Reading a nanobody interface on an Imm33-like protein

The surface this nanobody covers on the Imm33-like domain-containing protein of Agrobacterium vitis is built mostly from strands and loops, with exposed aromatic side chains lying among charged ones. All structures and outcomes here come from computation, not from experiment.

Target sequence: MELLEDGRFCLGVSKAVRVLEEQISLCKKFDANLSPPSFEQLAVISDGLWEGDAVKGVRYPSPPHMSGWWLITDRYDGNTKSLKTVHIRHVTYQRPEITKYISLPFGFRFSSQDDEVWFDEKVALDR

Starting nanobody: QVQLVESGGGLVQPGGSLRLSCAASGSIGDAYMTGWYRQAPGKQRELVAHIIEDIEIYYADSVKGRFTISRDNAKNTVYLQMNSLKPEDTAVYYCNERNIFRLFFSGRGDDGYESWGQGTQVTVSS

A model of the two together, with the target as the first chain:
Amino acid sequence: MELLEDGRFCLGVSKAVRVLEEQISLCKKFDANLSPPSFEQLAVISDGLWEGDAVKGVRYPSPPHMSGWWLITDRYDGNTKSLKTVHIRHVTYQRPEITKYISLPFGFRFSSQDDEVWFDEKVALDR
Amino acid sequence: QVQLVESGGGLVQPGGSLRLSCAASGSIGDAYMTGWYRQAPGKQRELVAHIIEDIEIYYADSVKGRFTISRDNAKNTVYLQMNSLKPEDTAVYYCNERNIFRLFFSGRGDDGYESWGQGTQVTVSS
């Protein structure tokens, strides 16, 4: 099936399908609804994200312009002035290996180093 | 350790206003998420609003446009201004503070990253 820019389009579509399959599989594992953020929504990040450091993620309920994702590395110094907001599209482009986690709904947490995912009801608002 | 004390609750008529305060004392970490939650009898506790430094403010849909959360860093106090109150706003209101650093560096099952206040009753009735 060669449609558009044959090699590049087919390759891009294949990667997107694989990422979506990983996201669906992960959500199914936890009996969770697939909750993809839009590429224009913002995430909060710390230093180390662009350097490839291991990522700890937490998804908080958030206003519509925010994805709810906080993506923090061991370089976070504890000072919120060091945190930045970036669009989800930059995260998916620069750190594709964590995109499998980003469709988990509010309340979910992950550690990329350990490939660990869990639901934290205190984060989810429903206590 | 953070100790939280809520105040400002009371009885008010529909359409009225109240201002809740959450004063924090003790050893306060660098960065916190401070939130107001409420629990009506027989219902689960729900998030009403949260504020994270100057990064993010969130309101539940049921209160958006009527409630305003704010922070006074000099007093270590977070406020919830509640306007246009309705009978369905009747609940015990709790403040919660979460240490962002501890949250992210805690493991599965560790819940030592948060502190709760004792709650303050808000009653809206005619």
């Amino acid at each position: 099936m060669e449609l558009l820019e044959d090699g590049r389009f087919c390759l891009g579509v294949s990667k997107a399908v694989r990422v979506l399959e990983e996201q669906i599989s992960l959500c199914k594992k936890f009996d969770a609804n697939l909750s993809p953020p839009s590429f224009e929504q913002l995430a909060v990040i710390s230093d180390g994200l662009w350097e490839g450091d291991a990522v700890k993620g937490v998804r908080y309920p958030s206003p519509p312009h925010m994805s709810g994702w906080w993506l923090i590395t061991d370089r976070y110094d504890g000072n919120t002035k060091s945190l930045k907001t970036v669009h989800i599209r930059h995260v998916t482009y620069q750190r594709p290996e964590i995109t499998k986690y980003i469709s988990l709904p509010f309340g979910f947490r992950f550690s990329s180093q350990d490939d660990e995912v869990w639901f934290d009801e205190k984060v989810a608002l429903d206590r | 350790q953070v100790q939280l004390v809520e105040s400002g609750g009371g009885l008010v008529q529909p359409g009225g206003s109240l201002r809740l305060s959450c004063a924090a004392s003790g050893s306060i970490g660098d960065a916190y998420m401070t939130g107001w939650y409420r629990q009506a009898p027989g219902k689960q506790r729900e998030l009403v609003a949260h504020i994270i430094e100057d990064i993010e403010i969130y309101y539940a849909d049921s209160v958006k446009g009527r409630f305003t959360i704010s922070r006074d860093n000099a007093k270590n106090t977070v406020y919830l201004q509640m306007n246009s109150l309705k009978p369905e706003d009747t609940a015990v209101y709790y403040c919660n503070e979460r240490n962002i650093f501890r949250l992210f560096f805690s493991g599965r099952g560790d819940d030592g990253y948060e502190s709760w206040g004792q709650g303050t009753q808000v009653t809206v009735s005619s």

Residues are numbered sequentially along each chain, not by an antibody scheme. Each mutant is made from, and compared with, the working design, meaning the best nanobody so far.

Is the G107R mutant predicted to bind less well than the starting design? No, better binding is predicted, and G107R is kept. In CDR3, Gly107 only grazes the target's Trp118, and Arg107 has no steady partner. The benefit may be indirect: binder Phe101 gains packing against target Asp77 and Gly78, and binder Leu103 against target Val58.

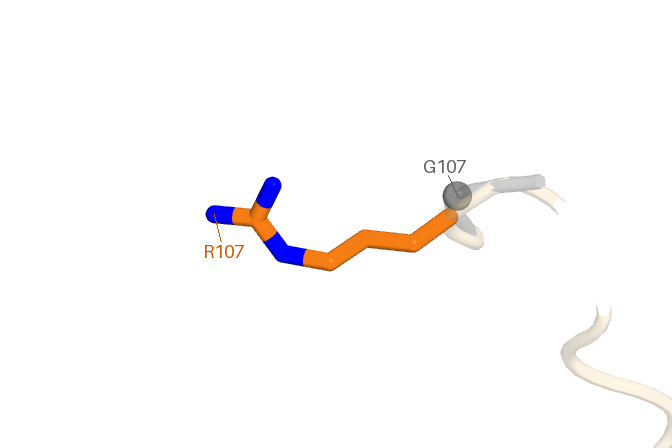
G107R is shown with the old residue gray and the new one orange, and no target residue (blue in close-ups) is near enough to draw. These views use one predicted model apiece and draw its polar contacts as dashes; the description keeps to bonds found in a majority of the models.

Would M33I, E56A and F104M together hurt how the nanobody sticks to the target? No, they are predicted to help, and all three are kept. In CDR1, Ile33 rests on target Tyr60 as methionine did. In CDR2, Ala56 only brushes target Pro63, where glutamate packed. In CDR3, Met104 retains phenylalanine's contacts with target Val58, Trp70 and Ile72 and adds Lys56 and Gly57. This mutant alone cannot apportion the credit.

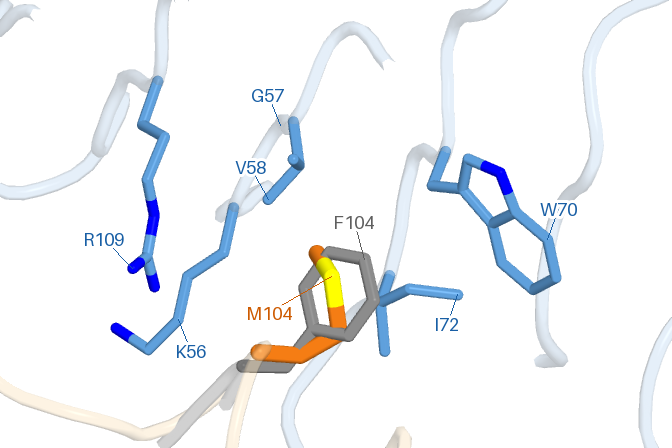
F104M is shown with target Lys56, Gly57, Val58, Trp70, Ile72 and Arg109.

Would I52L help or hurt the interaction? Neither, really, by prediction, so Ile52 stays. Both isomers lie against target Trp70 from CDR2, which suggests that the ring accepts either branching pattern in a hydrophobic partner of this size.

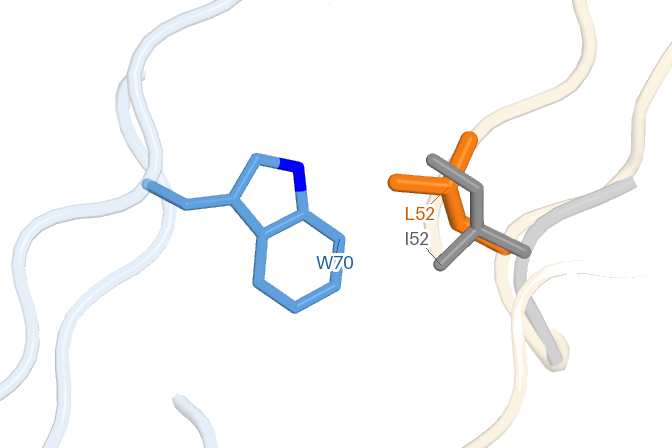
I52L is shown beside target Trp70.

Judge the L103D mutant: is binding expected to drop? No, predicted binding climbs, and Asp103 joins the working design. Leucine at this CDR3 position packs against target Val58 and Tyr60, with a backbone hydrogen bond to Arg109. Aspartate keeps that bond and the Tyr60 packing, while adding a hydrogen bond to Tyr60 and a salt bridge with Arg109. The carboxylate seems to satisfy polar groups that leucine's side chain cannot.

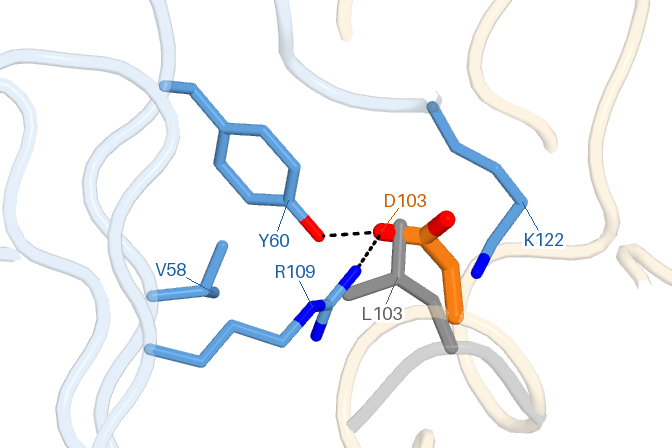
L103D is shown with target Val58, Tyr60, Arg109 and Lys122.

Is the R108G mutant expected to bind better or worse than the working design? Far worse, as modelled. Arg108 in CDR3 lies against target Glu116 and Trp118 and hydrogen-bonds to the backbone of Val117. Glycine holds none of these contacts and the nanobody shifts, so the arginine, which stays, probably anchors this part of the loop.

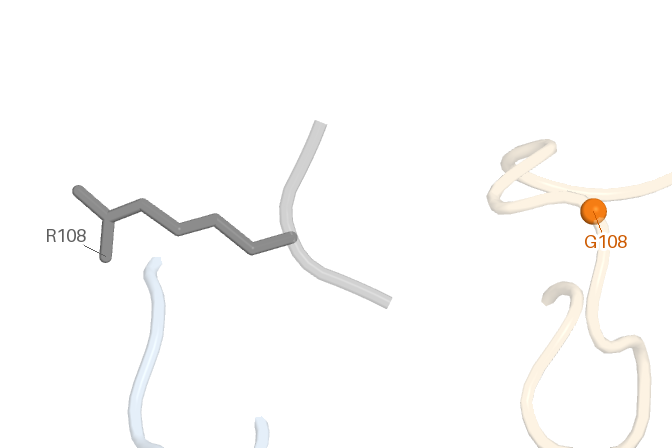
R108G is shown with the old binder laid onto the new pose and no target residue close enough to draw.

What is the expected binding outcome of S106G? Greatly diminished binding is predicted, so Ser106 stays. This CDR3 serine only skims target Arg109, Trp118, Asp120 and Lys122, yet with glycine the nanobody cannot be placed reliably. Such light contacts do not explain the loss, though glycine may make the loop too flexible.

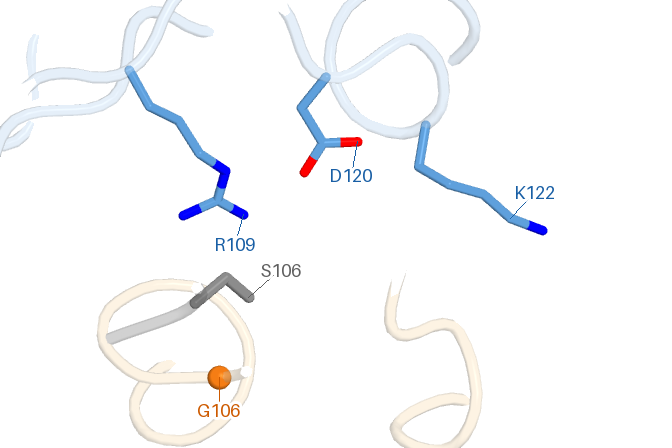
S106G is shown with target Arg109, Asp120 and Lys122.

Is the Y58L mutant expected to bind less well? Yes, weaker binding is predicted, and it is set aside. Tyr58 in CDR2 spans target Pro61, Ser62 and Leu125. Leucine keeps the first two but loses Leu125, and the binder moves. The aromatic ring's reach may be what bridges these two target loops.

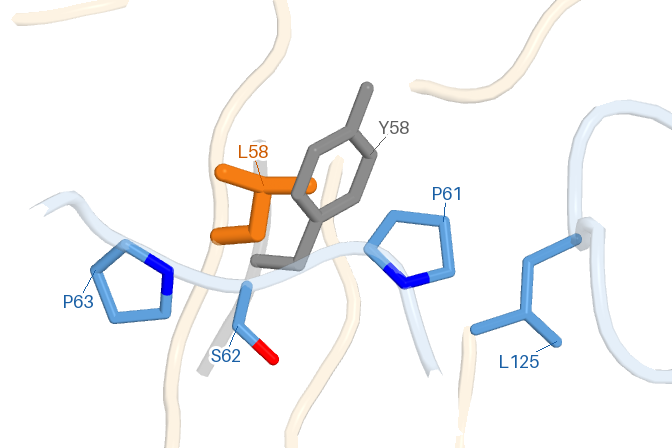
Y58L is shown with target Pro61, Ser62, Pro63 and Leu125.

Would Y58T hurt the nanobody's hold on the target? Yes, it is predicted to hurt badly, so Tyr58 remains. Threonine touches target Pro61 and hydrogen-bonds to its backbone, but gives up both Ser62 and Leu125. The new bond apparently cannot make up for a side chain that covers even less than leucine.

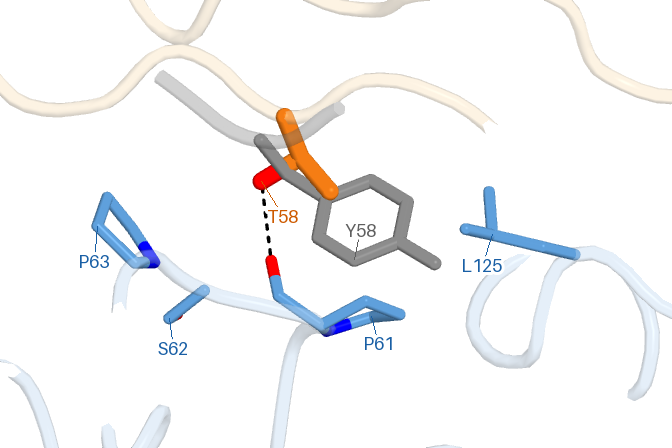
Y58T is shown with target Pro61, Ser62, Pro63 and Leu125.

Would I55D, I57L and D103N together help or hurt? They are predicted to hurt severely, and none is kept. In CDR2, Ile55 rests on target Trp70 and Ile57 hardly reaches target Pro63, while CDR3's Asp103 pairs with target Arg109. The mutant has no dependable placement from which to read contacts. Putting a charge beside Trp70 and removing the salt bridge are both plausible causes, but no replacement can be singled out.

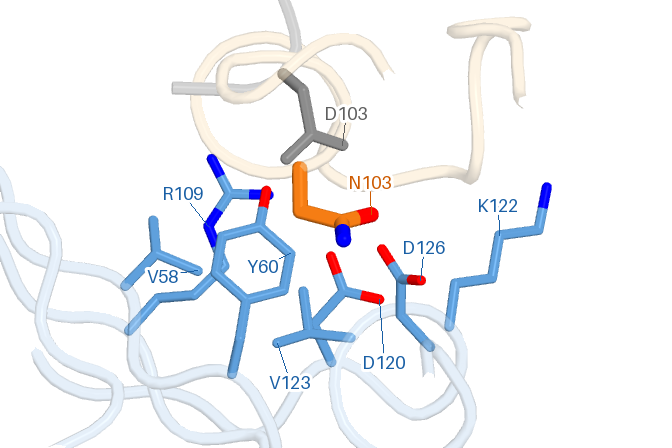
D103N is shown amid target residues including Val58, Tyr60, Arg109 and Asp120.

Judge the mutant combining S106T, D110K and E114I in CDR3: is binding expected to drop? Yes, predicted binding drops steeply, and all three are discarded. Thr106 still brushes target Arg109 and Trp118, but no longer Asp120 or Lys122. Lys110 loses aspartate's light touch on target Lys122, and Ile114 trades a salt bridge with target Arg127 for packing against Lys122. Losing acidic groups near these basic residues may be costly, although the effects cannot be separated.

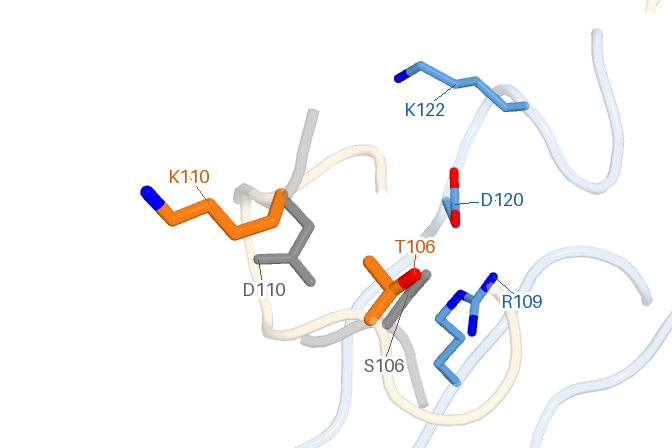
S106T and D110K are shown with target Arg109, Asp120 and Lys122.

Is the M104F mutant expected to bind better or worse than the working design? Far worse, by prediction, so Met104 stays. Methionine now lies against target Trp70, Ile72 and Tyr76, whereas phenylalanine touches Val58 instead of Tyr76, and framework contacts with target Asp126 and Arg127 are lost. This reversal isolates one of the earlier joint replacements and supports methionine in the present background, perhaps because a flexible chain fits the patch better than a rigid ring.

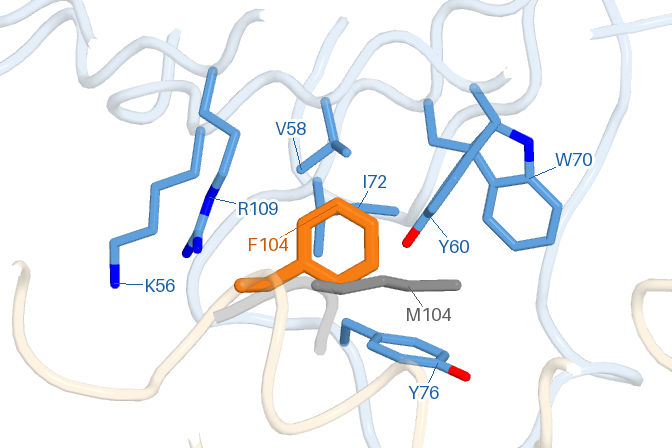
M104F is shown with target residues including Val58, Trp70, Ile72 and Tyr76.

What is the expected outcome of I52R? Much weaker binding is predicted, and Ile52 is retained. Isoleucine sits against target Tyr60 and Trp70, while the arginine mutant yields no trustworthy complex. Since leucine was tolerated earlier, the likely problem is a long, charged side chain in a site suited to compact hydrophobic ones.

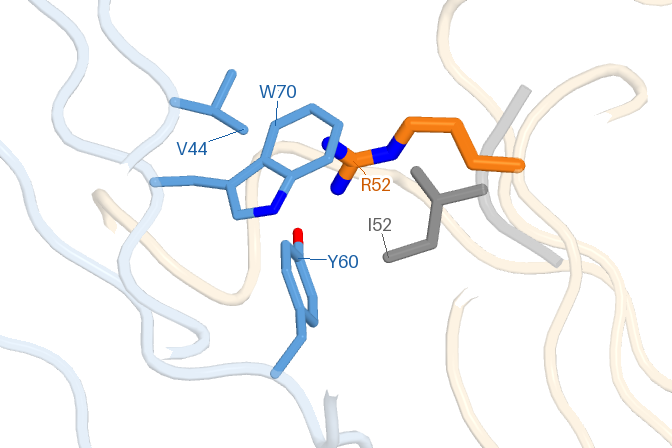
I52R is shown laid onto the earlier design's pose, with target Val44, Tyr60 and Trp70.

Is the R98H mutant expected to bind less well? Yes, far weaker binding is predicted, so Arg98 stays. This CDR3 arginine packs against target Lys122 and hydrogen-bonds to its backbone, despite the nearby positive charge of Arg127. Histidine merely grazes target Tyr60 and Lys122, and is presumably too short to make that bond. Binder Asp103 also loses its hydrogen bond to target Tyr60.

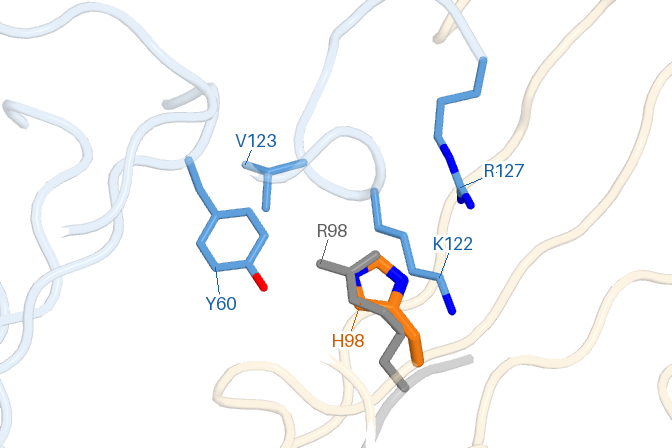
R98H is shown with target Tyr60, Lys122, Val123 and Arg127.

Would F101T hurt how the nanobody sticks? No, it is expected to help, and it is kept. Phe101 in CDR3 lies against target Tyr76 and Gly78. Threonine gives up Gly78 but both packs against Tyr76 and hydrogen-bonds to it, so a small polar group seems to suit this spot. Binder Ile100 and Tyr113 also gain contacts with target Tyr60 and Lys122, respectively.

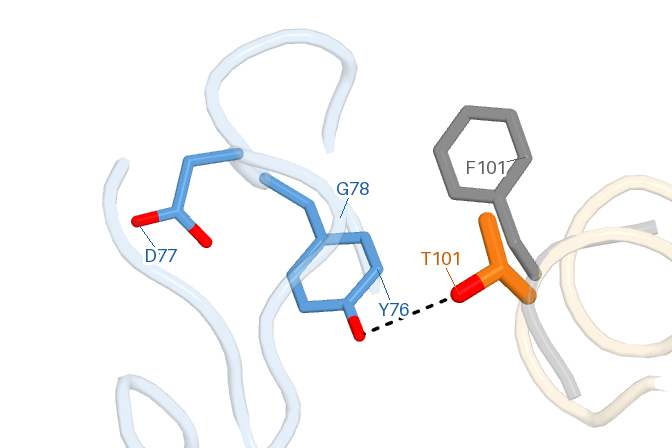
F101T is shown with target Tyr76, Asp77 and Gly78.

With Thr101 in place, would S106G help or hurt? It is again predicted to hurt greatly, and Ser106 remains. Serine makes the same glancing contacts with target Arg109, Trp118, Asp120 and Lys122, and glycine again leaves the nanobody's position uncertain. The repeat fits a role in shaping the loop without proving one.

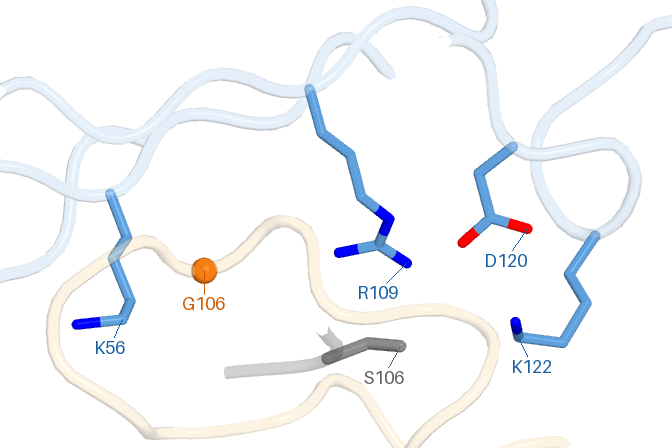
S106G is shown laid onto the earlier design's pose, with target Lys56, Arg109, Asp120 and Lys122.

The best design overall carries M33I, E56A, F101T, L103D, F104M and G107R. Its interface is modelled with confidence, and it is predicted to bind far better than the starting nanobody.

Final sequence: QVQLVESGGGLVQPGGSLRLSCAASGSIGDAYITGWYRQAPGKQRELVAHIIEDIAIYYADSVKGRFTISRDNAKNTVYLQMNSLKPEDTAVYYCNERNITRDMFSRRGDDGYESWGQGTQVTVSS

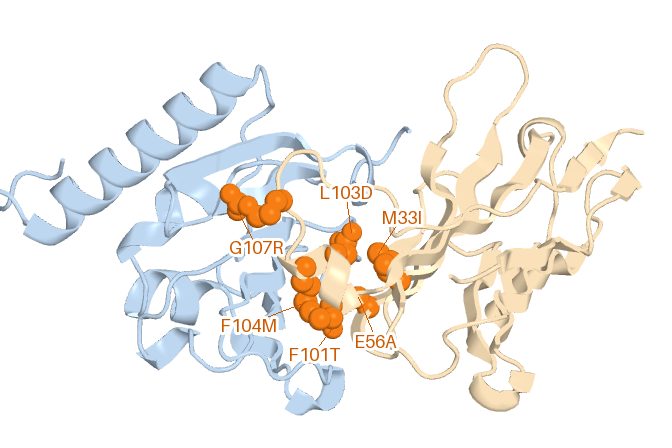
The whole final complex is shown with the target pale blue, the binder pale orange and the side chains that differ from the start as orange spheres.

Against this target, the predictions favor hydrophobic cover for Trp70 and its neighbours, with a compact aliphatic residue at binder position 52 and methionine at 104. They also favor tyrosine at binder position 58 to span target Pro61, Ser62 and Leu125. Around that packing they reward matched polar groups: binder Asp103 for target Tyr60 and Arg109, and binder Thr101 for target Tyr76. Long arginines at binder positions 98 and 108 reach the target backbone at Lys122 and Val117, while binder Ser106 and Arg107 are preferred to glycine despite making little direct contact. The predictions argue against glycine at 106 to 108, shorter side chains at 58 and 98, arginine at 52 and a return to phenylalanine at 104.